# Mutating an antibody Fv against a DUF951 domain-containing protein

Target, a DUF951 domain-containing protein from Bacillota: MGPIQYHLNDVVELKKPHPCGNKLWIITRTGIDFGLKCQKCGHRIMIPRKTFERAVKRIVSVAENVADPNH

Starting Fv: VH: QVQLLESGGGLVQPGRSLRLSCAASGFTLSDYQMHWVRQPPGKGLEWVSGSSRSGSRTVYADSVKGRFTISRDSAKNSLHLQMNSLRVEDTALYYCAKIGFSGTPVSPSLAAEGIWGQGTMVTVSS VL: AIRMTQSPSSLSASVGDRVTITCRASQSIYKLLNWYQQKPGKAPNLLIYAADLLRSGVPSRFSGSGSGTDFTLTISSLQPEDFATYYCQQTRKTPFTFGGGTKVEIK

Folding the sequences together gives this model.
């Protein structure tokens, strides 16, 4: 299967906006749980992978080819 | 006021080297992936090279791989392109560009925006 | 590398016209596509990122659409300052290739 893979520092749009009004989030952790940081206000959340996959609308920016190695 | 300013271009003979510099002001380069993009006179845009935020990861277009090296100087808030074994087809206006998003929260004006310098001209001619 | 085919290579239009420019990728880039405007002697200026997200300060007459391989930039009512060359760029994987450009000229 060749689905979209999510990596550290990718920026995603979620279906529901954060209370600050922004929909864009930076991936700060991948794995069983995903860490996300609001791109506008910096608020952080940790959610299960399956919850994240249901919540994501799309990838907005991919850092895969030029991302810093964090793992 | 955010700005990128390229320098170091010039006229050189094939086989020679040049080092381009890109100075950033109004924002911190190490928060962003940074890129070099070139445009031959009267032609379209060609992506040349990219650097991760820390500079630990670098990527190159096939046409320059092995000849060009992208690097950063965090103390000077600058990006560089070392160009060796220059060829006539490397003749172009070279832009330094912020393409994509910060890995840290930033003001809306910096968040999603492409920031480009005005370019520095490299002419490779006998 | 992902090839980007942009069409038309040039077009002539009048002020007030609706202008449509297309870009096709050789493989899926999801929505990872930027549109730039470039005027003679100037650096490219980002208009749209992620296929349809308008950069802050860009006039609302500009819009983008598409997903996968087929993308469109639309100018709903062409203004005198819109006569320029437009480029698409995919941002899914390096090399981050550009389309060949579309020159929009006054009729």
């Amino acid at each position: 299967m060749g689905p979209i893979q999510y990596h550290l520092n990718d920026v995603v749009e979620l279906k529901k906006p954060h209370p600050c009004g922004n929909k864009l989030w930076i991936i700060t952790r991948t794995g069983i749980d995903f860490g996300l940081k609001c791109q506008k206000c910096g608020h952080r959340i940790m959610i299960p992978r399956k919850t994240f996959e249901r919540a994501v609308k799309r990838i907005v920016s991919v850092a895969e080819n030029v991302a810093d190695p964090n793992h | 006021q955010v700005q990128l300013l390229e320098s170091g271009g010039g006229l050189v003979q094939p086989g020679r080297s040049l080092r381009l510099s890109c100075a950033a002001s109004g924002f911190t380069l190490s928060d962003y992936q940074m890129h070099w993009v070139r445009q031959p006179p009267g032609k379209g845009l060609e992506w040349v090279s990219g650097s991760s935020r820390s500079g630990s990861r670098t990527v190159y277009a096939d046409s320059v791989k092995g000849r060009f090296t992208i690097s950063r100087d965090s103390a000077k808030n600058s990006l560089h392109l070392q160009m060796n074994s220059l060829r006539v087809e490397d003749t172009a206006l070279y832009y330094c560009a912020k393409i994509g998003f910060s890995g840290t929260p930033v003001s809306p004006s910096l968040a999603a925006e492409g920031i480009w310098g005005q370019g520095t001209m490299v002419t490779v001619s006998s | 590398a992902i090839r980007m085919t942009q069409s038309p290579s040039s077009l002539s239009a009048s002020v007030g016209d609706r202008v449509t420019i297309t870009c096709r990728a050789s493989q899926s880039i999801y929505k990872l596509l930027n549109w730039y405007q470039q005027k003679p002697g100037k650096a490219p200026n980002l208009l749209i990122y992620a296929a349809d997200l308008l950069r802050s300060g860009v006039p609302s007459r500009f819009s983008g659409s598409g997903s996968g391989t087929d993308f469109t930039l639309t100018i709903s009512s062409l203004q005198p300052e819109d006569f320029a060359t437009y480029y698409c760029q995919q941002t899914r994987k390096t090399p981050f290739t550009f389309g060949g450009g579309t020159k929009v000229e006054i009729k």

The site combines strand residues, including Val11, Leu24 and Arg58 to Ser61, with a loop running from Val62 to Asp68. The light chain initially covers Arg58 and Val60, CDR-H2 meets Val66 and Asp68, and CDR-H3 reaches across the strands.

Antibody residues carry H: or L: for the heavy or light chain and are numbered sequentially along each; unprefixed residues belong to the target. All structures and outcomes here come from prediction, not measurement. Each variant is made from, and compared with, the running best.

## Variant 1: L:Y49T and L:D52G

This pair ranks worse than the starting design. L:Tyr49 lies against Val60, and L:Asp52 forms a salt bridge with Arg58. Threonine offers less surface and glycine no charge, so either loss could matter, but the variant cannot be placed reliably on the target.

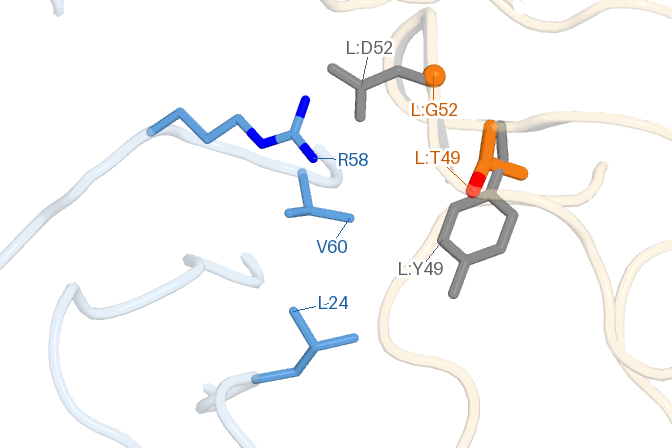
L:Y49T and L:D52G are overlaid on the earlier pose near Arg58 and Val60, with old side chains gray, new ones orange and target residues blue. Here and below, any dashes link polar atoms that lie close in one sampled model; the discussion ignores those that don't recur across predictions.

## Variant 2: H:R57T

The calculation disfavors H:R57T. In CDR-H2, H:Arg57 hydrogen-bonds to the Glu64 backbone and rests against Val66. Threonine is probably too short to do the same, although the variant's binding geometry is uncertain.

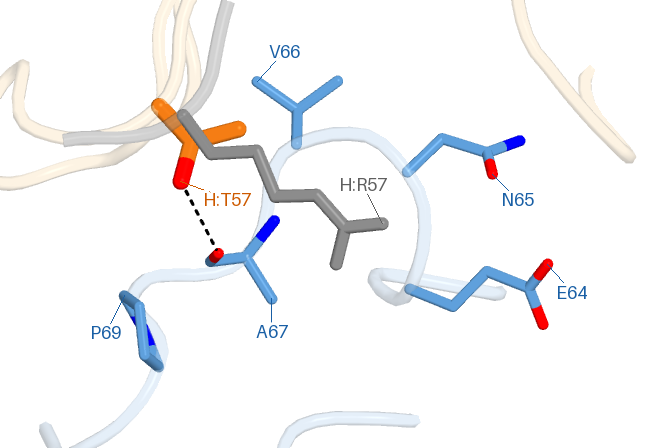
H:R57T is shown beside Glu64, Asn65 and Val66.

## Variant 3: H:R53L and L:L53F

Together, these mutations come out behind in the prediction. Leucine cannot reproduce the hydrogen bond from H:Arg53 to Asn9 or its salt bridge with Asp68. Phenylalanine adds bulk where L:Leu53 meets Arg58 and Val60. No dependable pose emerges, and either mutation could be responsible.

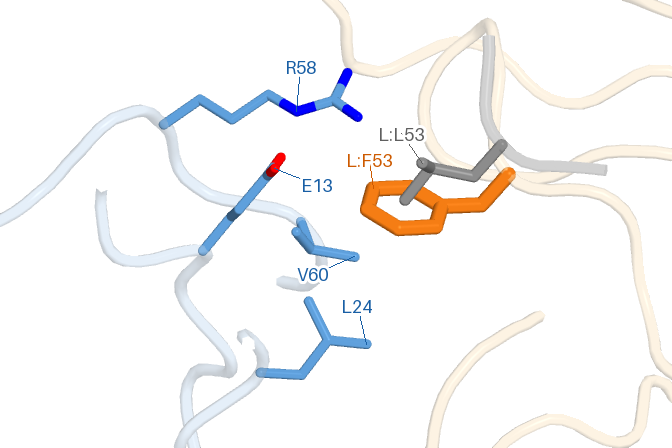
L:L53F appears with Glu13, Leu24, Arg58 and Val60.

## Variant 4: H:P105Y and L:Y30R

Predicted affinity is lower with H:P105Y and L:Y30R. H:Pro105 touches Lys37, while L:Tyr30 contacts Ile4. Replacing proline may loosen CDR-H3, and arginine brings charge to a hydrophobic contact. Both explanations are tentative, since the variant's placement is unresolved.

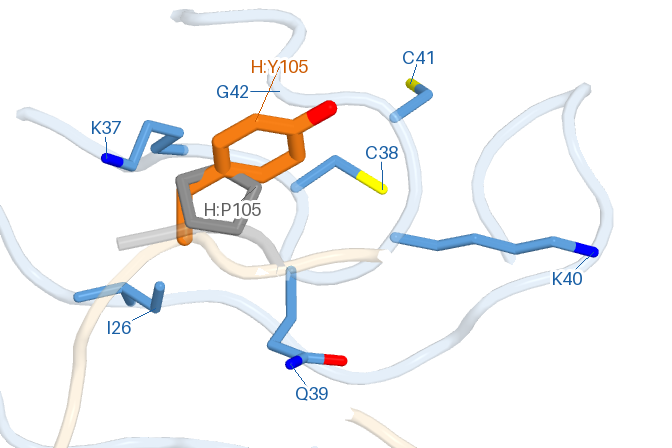
H:P105Y is drawn near Ile26, Lys37 and Gln39.

## Variant 5: H:P105A and L:R92N

This combination also ranks worse, with no trustworthy pose. Alanine removes the proline ring beside Lys37, and asparagine replaces L:Arg92, which only grazes Val62 and Asn65. A small replacement for proline thus accompanies a setback just as a large one does, though each has a partner mutation.

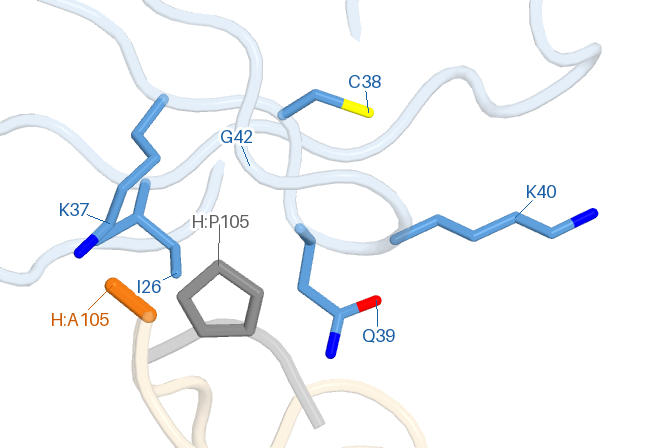
H:P105A is superimposed on the earlier pose beside Ile26, Lys37 and Gln39.

## Variant 6: H:S52R and H:P105L

The variant carrying H:S52R and H:P105L falls behind in the prediction. H:Ser52 nestles against Val66, Ala67 and Asp68, hydrogen-bonding to the last. Arginine could complement Asp68 in charge but may be too large here. With proline again replaced and the geometry unclear, the cause remains open.

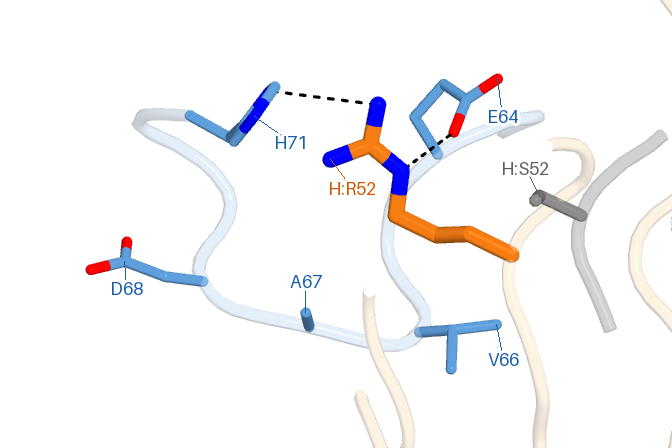
H:S52R is shown with Val66, Ala67 and Asp68.

## Variant 7: H:V59A and L:K31E

Predicted affinity is far higher with this pair, which becomes the running best. L:Lys31 places a positive charge close to Arg58. Glutamate keeps the contact and removes the expected repulsion, although no salt bridge appears. H:Val59 sits against Val66, whereas the smaller alanine only brushes Val66 and Ala67, perhaps letting the target loop settle differently.

Elsewhere, H:Gln33 gains a hydrogen bond to Asn65, H:Arg57 gains one to the Val66 backbone, and L:Thr94 now meets Val66, while L:Leu32 loses contact with Ile59. Neither mutation is tested alone, so the credit belongs to the pair.

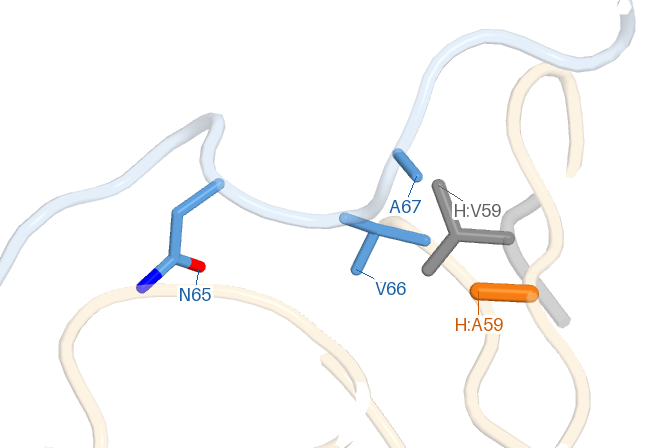
H:V59A appears next to Asn65, Val66 and Ala67.

## Variant 8: H:S52L

H:S52L ranks far worse. In the new running best, H:Ser52 makes only glancing contact with Glu64 and Val66, which does little to explain so large a drop. Leucine, like arginine earlier, leaves the pose undetermined, suggesting limited room for a larger side chain.

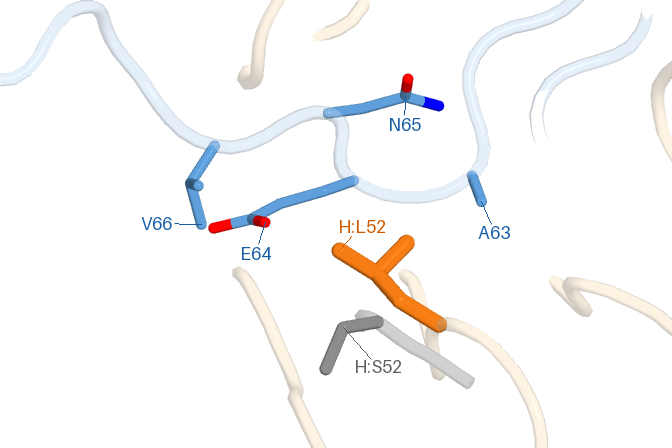
H:S52L is drawn beside Glu64, Asn65 and Val66.

## Variant 9: H:Q33Y and L:T94F

The calculation strongly disfavors these two aromatic mutations. H:Gln33 hydrogen-bonds to Asn65 and the Ala63 backbone, L:Thr94 bonds to the Ala67 backbone, and both touch Val66. Rings could disrupt this polar network and crowd the loop, but there is no credible pose to confirm it.

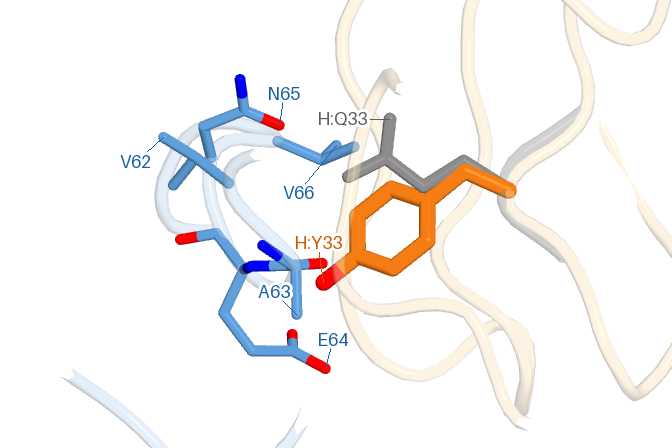
H:Q33Y is laid onto the earlier pose near Ala63, Asn65 and Val66.

## Variant 10: H:R57S and H:V106L

With H:R57S and H:V106L, the design comes out far behind in the prediction and cannot be positioned with confidence. H:Arg57 hydrogen-bonds to the Val66 backbone, whereas H:Val106 has no stable target contact. Given the threonine result, losing arginine's reach is the likelier cause, though H:V106L may contribute.

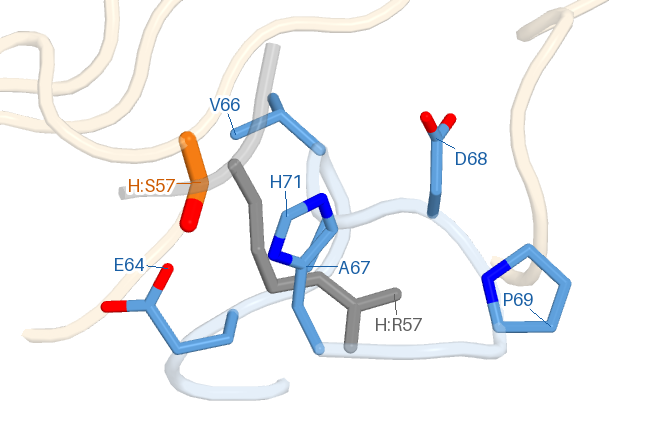
H:R57S is shown with Glu64, Val66 and Asp68.

## Variant 11: L:T94L

On its own, L:T94L gives a much lower predicted affinity. Leucine retains contact with Val66 and lies against Asn65, but threonine's hydrogen bond to the Ala67 backbone disappears, as does the bond from H:Arg57 to Val66. Hydrophobic contact apparently cannot replace a small hydroxyl-bearing side chain here, which also fits the phenylalanine variant.

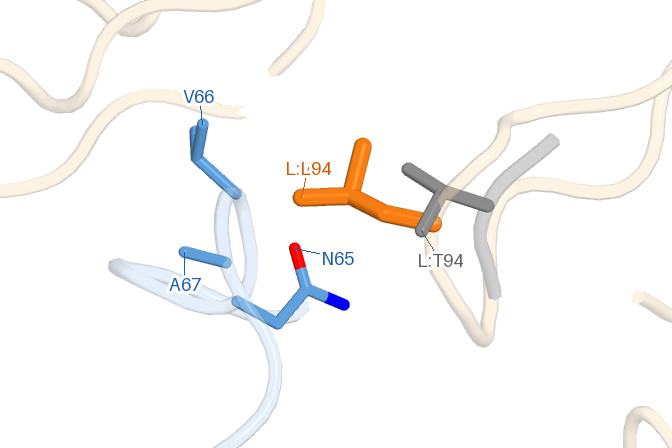
L:T94L appears beside Asn65, Val66 and Ala67.

## Variant 12: H:R53N and H:F101S

These mutations rank worse than the running best. H:Arg53 by now only skims Asn9, and asparagine makes no lasting contact. H:Phe101 covers Val11, Leu24, Val60 and Ser61; serine keeps only the Val11 contact and the backbone hydrogen bond to Ser61. Leaving this largely hydrophobic patch uncovered, with nothing else filling it, may outweigh a new salt bridge between H:Arg57 and Glu64.

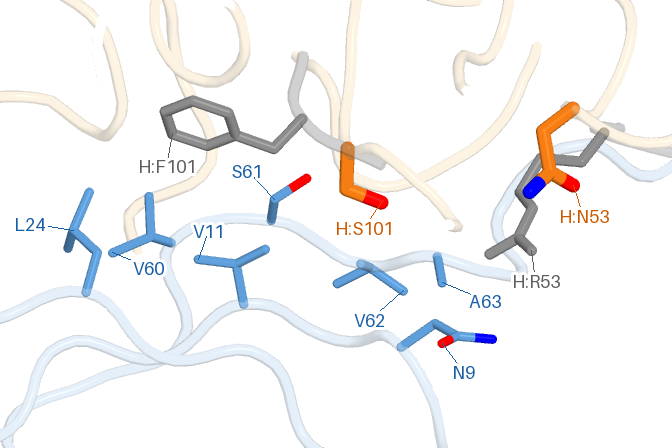
H:F101S and H:R53N are drawn with Asn9, Val11, Leu24, Val60 and Ser61.

## Variant 13: L:Y30W

L:Y30W is favored by the calculation and is carried forward. At this stage L:Tyr30 has no consistent target contact, whereas the larger tryptophan reaches Ile59. Covering that nonpolar side chain plausibly explains the gain, and fits the earlier setback with arginine. H:Ala111 also picks up a contact with Gln39.

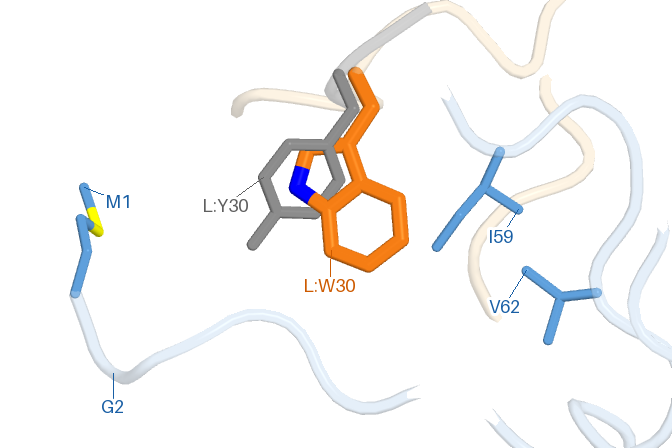
L:Y30W is shown near Ile59 and Val62.

## Variant 14: H:G103Y and L:F96Y

The two tyrosines rank far worse, despite adding contacts. H:Gly103 lightly touches Asn9 and Ile26, and its replacement rests firmly on Ile26. L:Tyr96 preserves phenylalanine's contact with Asn65 and adds a hydrogen bond to it. The contacts do not explain the result; CDR-H3 may need glycine's flexibility.

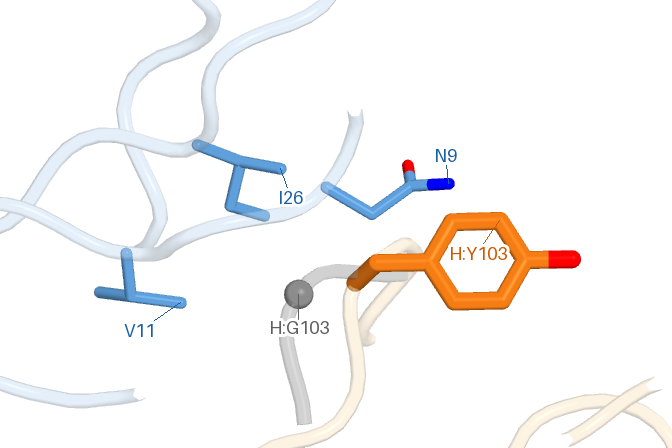
H:G103Y appears with Asn9, Val11 and Ile26.

## Variant 15: L:A50L and L:L53Y

Enlarging these two CDR-L2 residues lowers predicted affinity sharply. Both originals lie against Val60, and the L:Ala50 backbone hydrogen-bonds to Arg58. Bulkier side chains could push the loop off this strand, consistent with the earlier L:L53F variant, but the new arrangement is too uncertain to interpret.

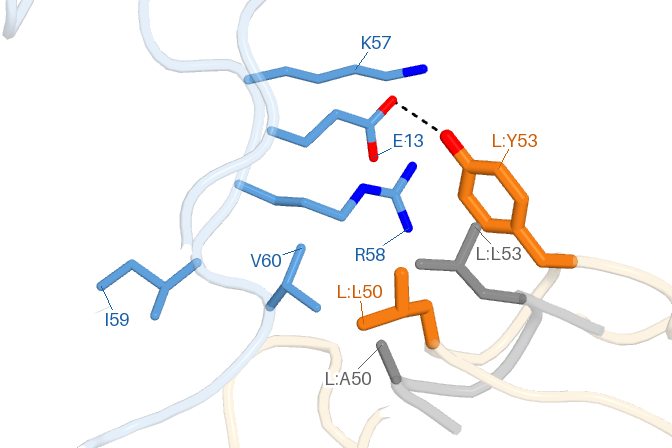
L:A50L and L:L53Y are drawn beside Arg58, Ile59 and Val60.

## Variant 16: H:F101D and H:S102L

This pair comes out ahead in the prediction and becomes the running best. H:Phe101 contacts Val11, Leu24, Gln39 and Ser61, with a backbone hydrogen bond to Ser61; aspartate merely grazes Ser61. Meanwhile, H:Ser102 only brushes Val11, but leucine covers Val11, Val60 and Ser61 and makes backbone hydrogen bonds to Gln39 and Ser61.

The hydrophobic role thus seems to move one position along CDR-H3, a compensation absent from the H:F101S variant, though neither mutation is isolated. H:Gly100 gains a backbone bond to Ser61, and L:Thr94 one to the Asn65 backbone. H:Pro108 loses its bond to Gln39, and L:Tyr49 and L:Leu53 leave Val60.

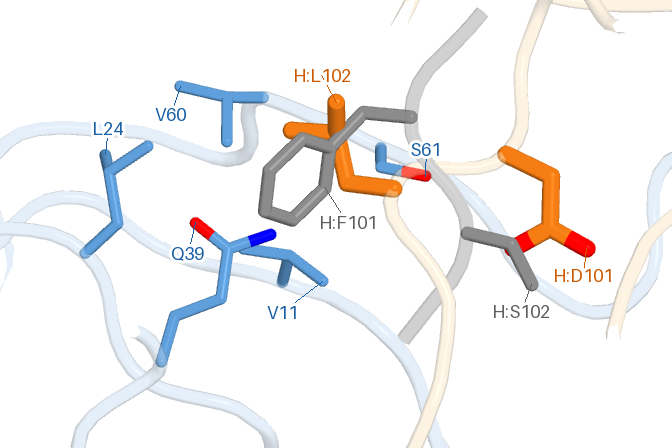
H:S102L and H:F101D are shown with Val11, Leu24, Gln39, Val60 and Ser61.

## The resulting design

Variant 16 is the best overall, combining H:V59A, H:F101D, H:S102L, L:Y30W and L:K31E. It ranks far better than the starting design, and its interface is predicted with moderate confidence.

Final Fv: VH: QVQLLESGGGLVQPGRSLRLSCAASGFTLSDYQMHWVRQPPGKGLEWVSGSSRSGSRTAYADSVKGRFTISRDSAKNSLHLQMNSLRVEDTALYYCAKIGDLGTPVSPSLAAEGIWGQGTMVTVSS VL: AIRMTQSPSSLSASVGDRVTITCRASQSIWELLNWYQQKPGKAPNLLIYAADLLRSGVPSRFSGSGSGTDFTLTISSLQPEDFATYYCQQTRKTPFTFGGGTKVEIK

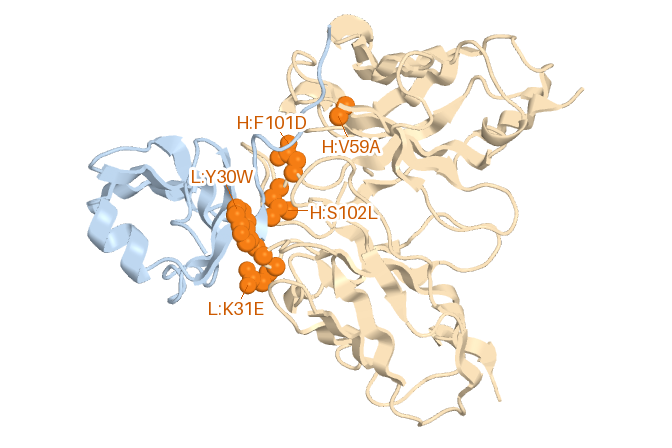
The final complex shows the target in pale blue, the Fv in pale orange and side chains that differ from the start as orange spheres.

## What this target asks of a binder

On the strands, the predictions favor nonpolar cover: a hydrophobic CDR-H3 side chain such as H:Leu102 over Val11 and Val60, a large aromatic such as L:Trp30 against Ile59, and L:Leu32 and the compact L:Ala50 beside Val60. Near Arg58 they favor acidic residues, with L:Asp52 forming the salt bridge and L:Glu31 alongside.

Along the target loop, they favor polar partners. H:Gln33 and the small, hydroxyl-bearing L:Thr94 supply hydrogen bonds around Val66, while the L:Thr91 and L:Arg92 backbones bond to Asn65. The long, basic H:Arg57 pairs with Glu64, and framework H:Lys65 with Asp68.

The clearest things to avoid, by these calculations, are bulk at H:Ser52 or L:Thr94 and shortening H:Arg57. Paired mutations give weaker grounds for avoiding positive charge beside Arg58, larger residues at L:Ala50 and L:Leu53, and replacement of H:Gly103 or H:Pro105.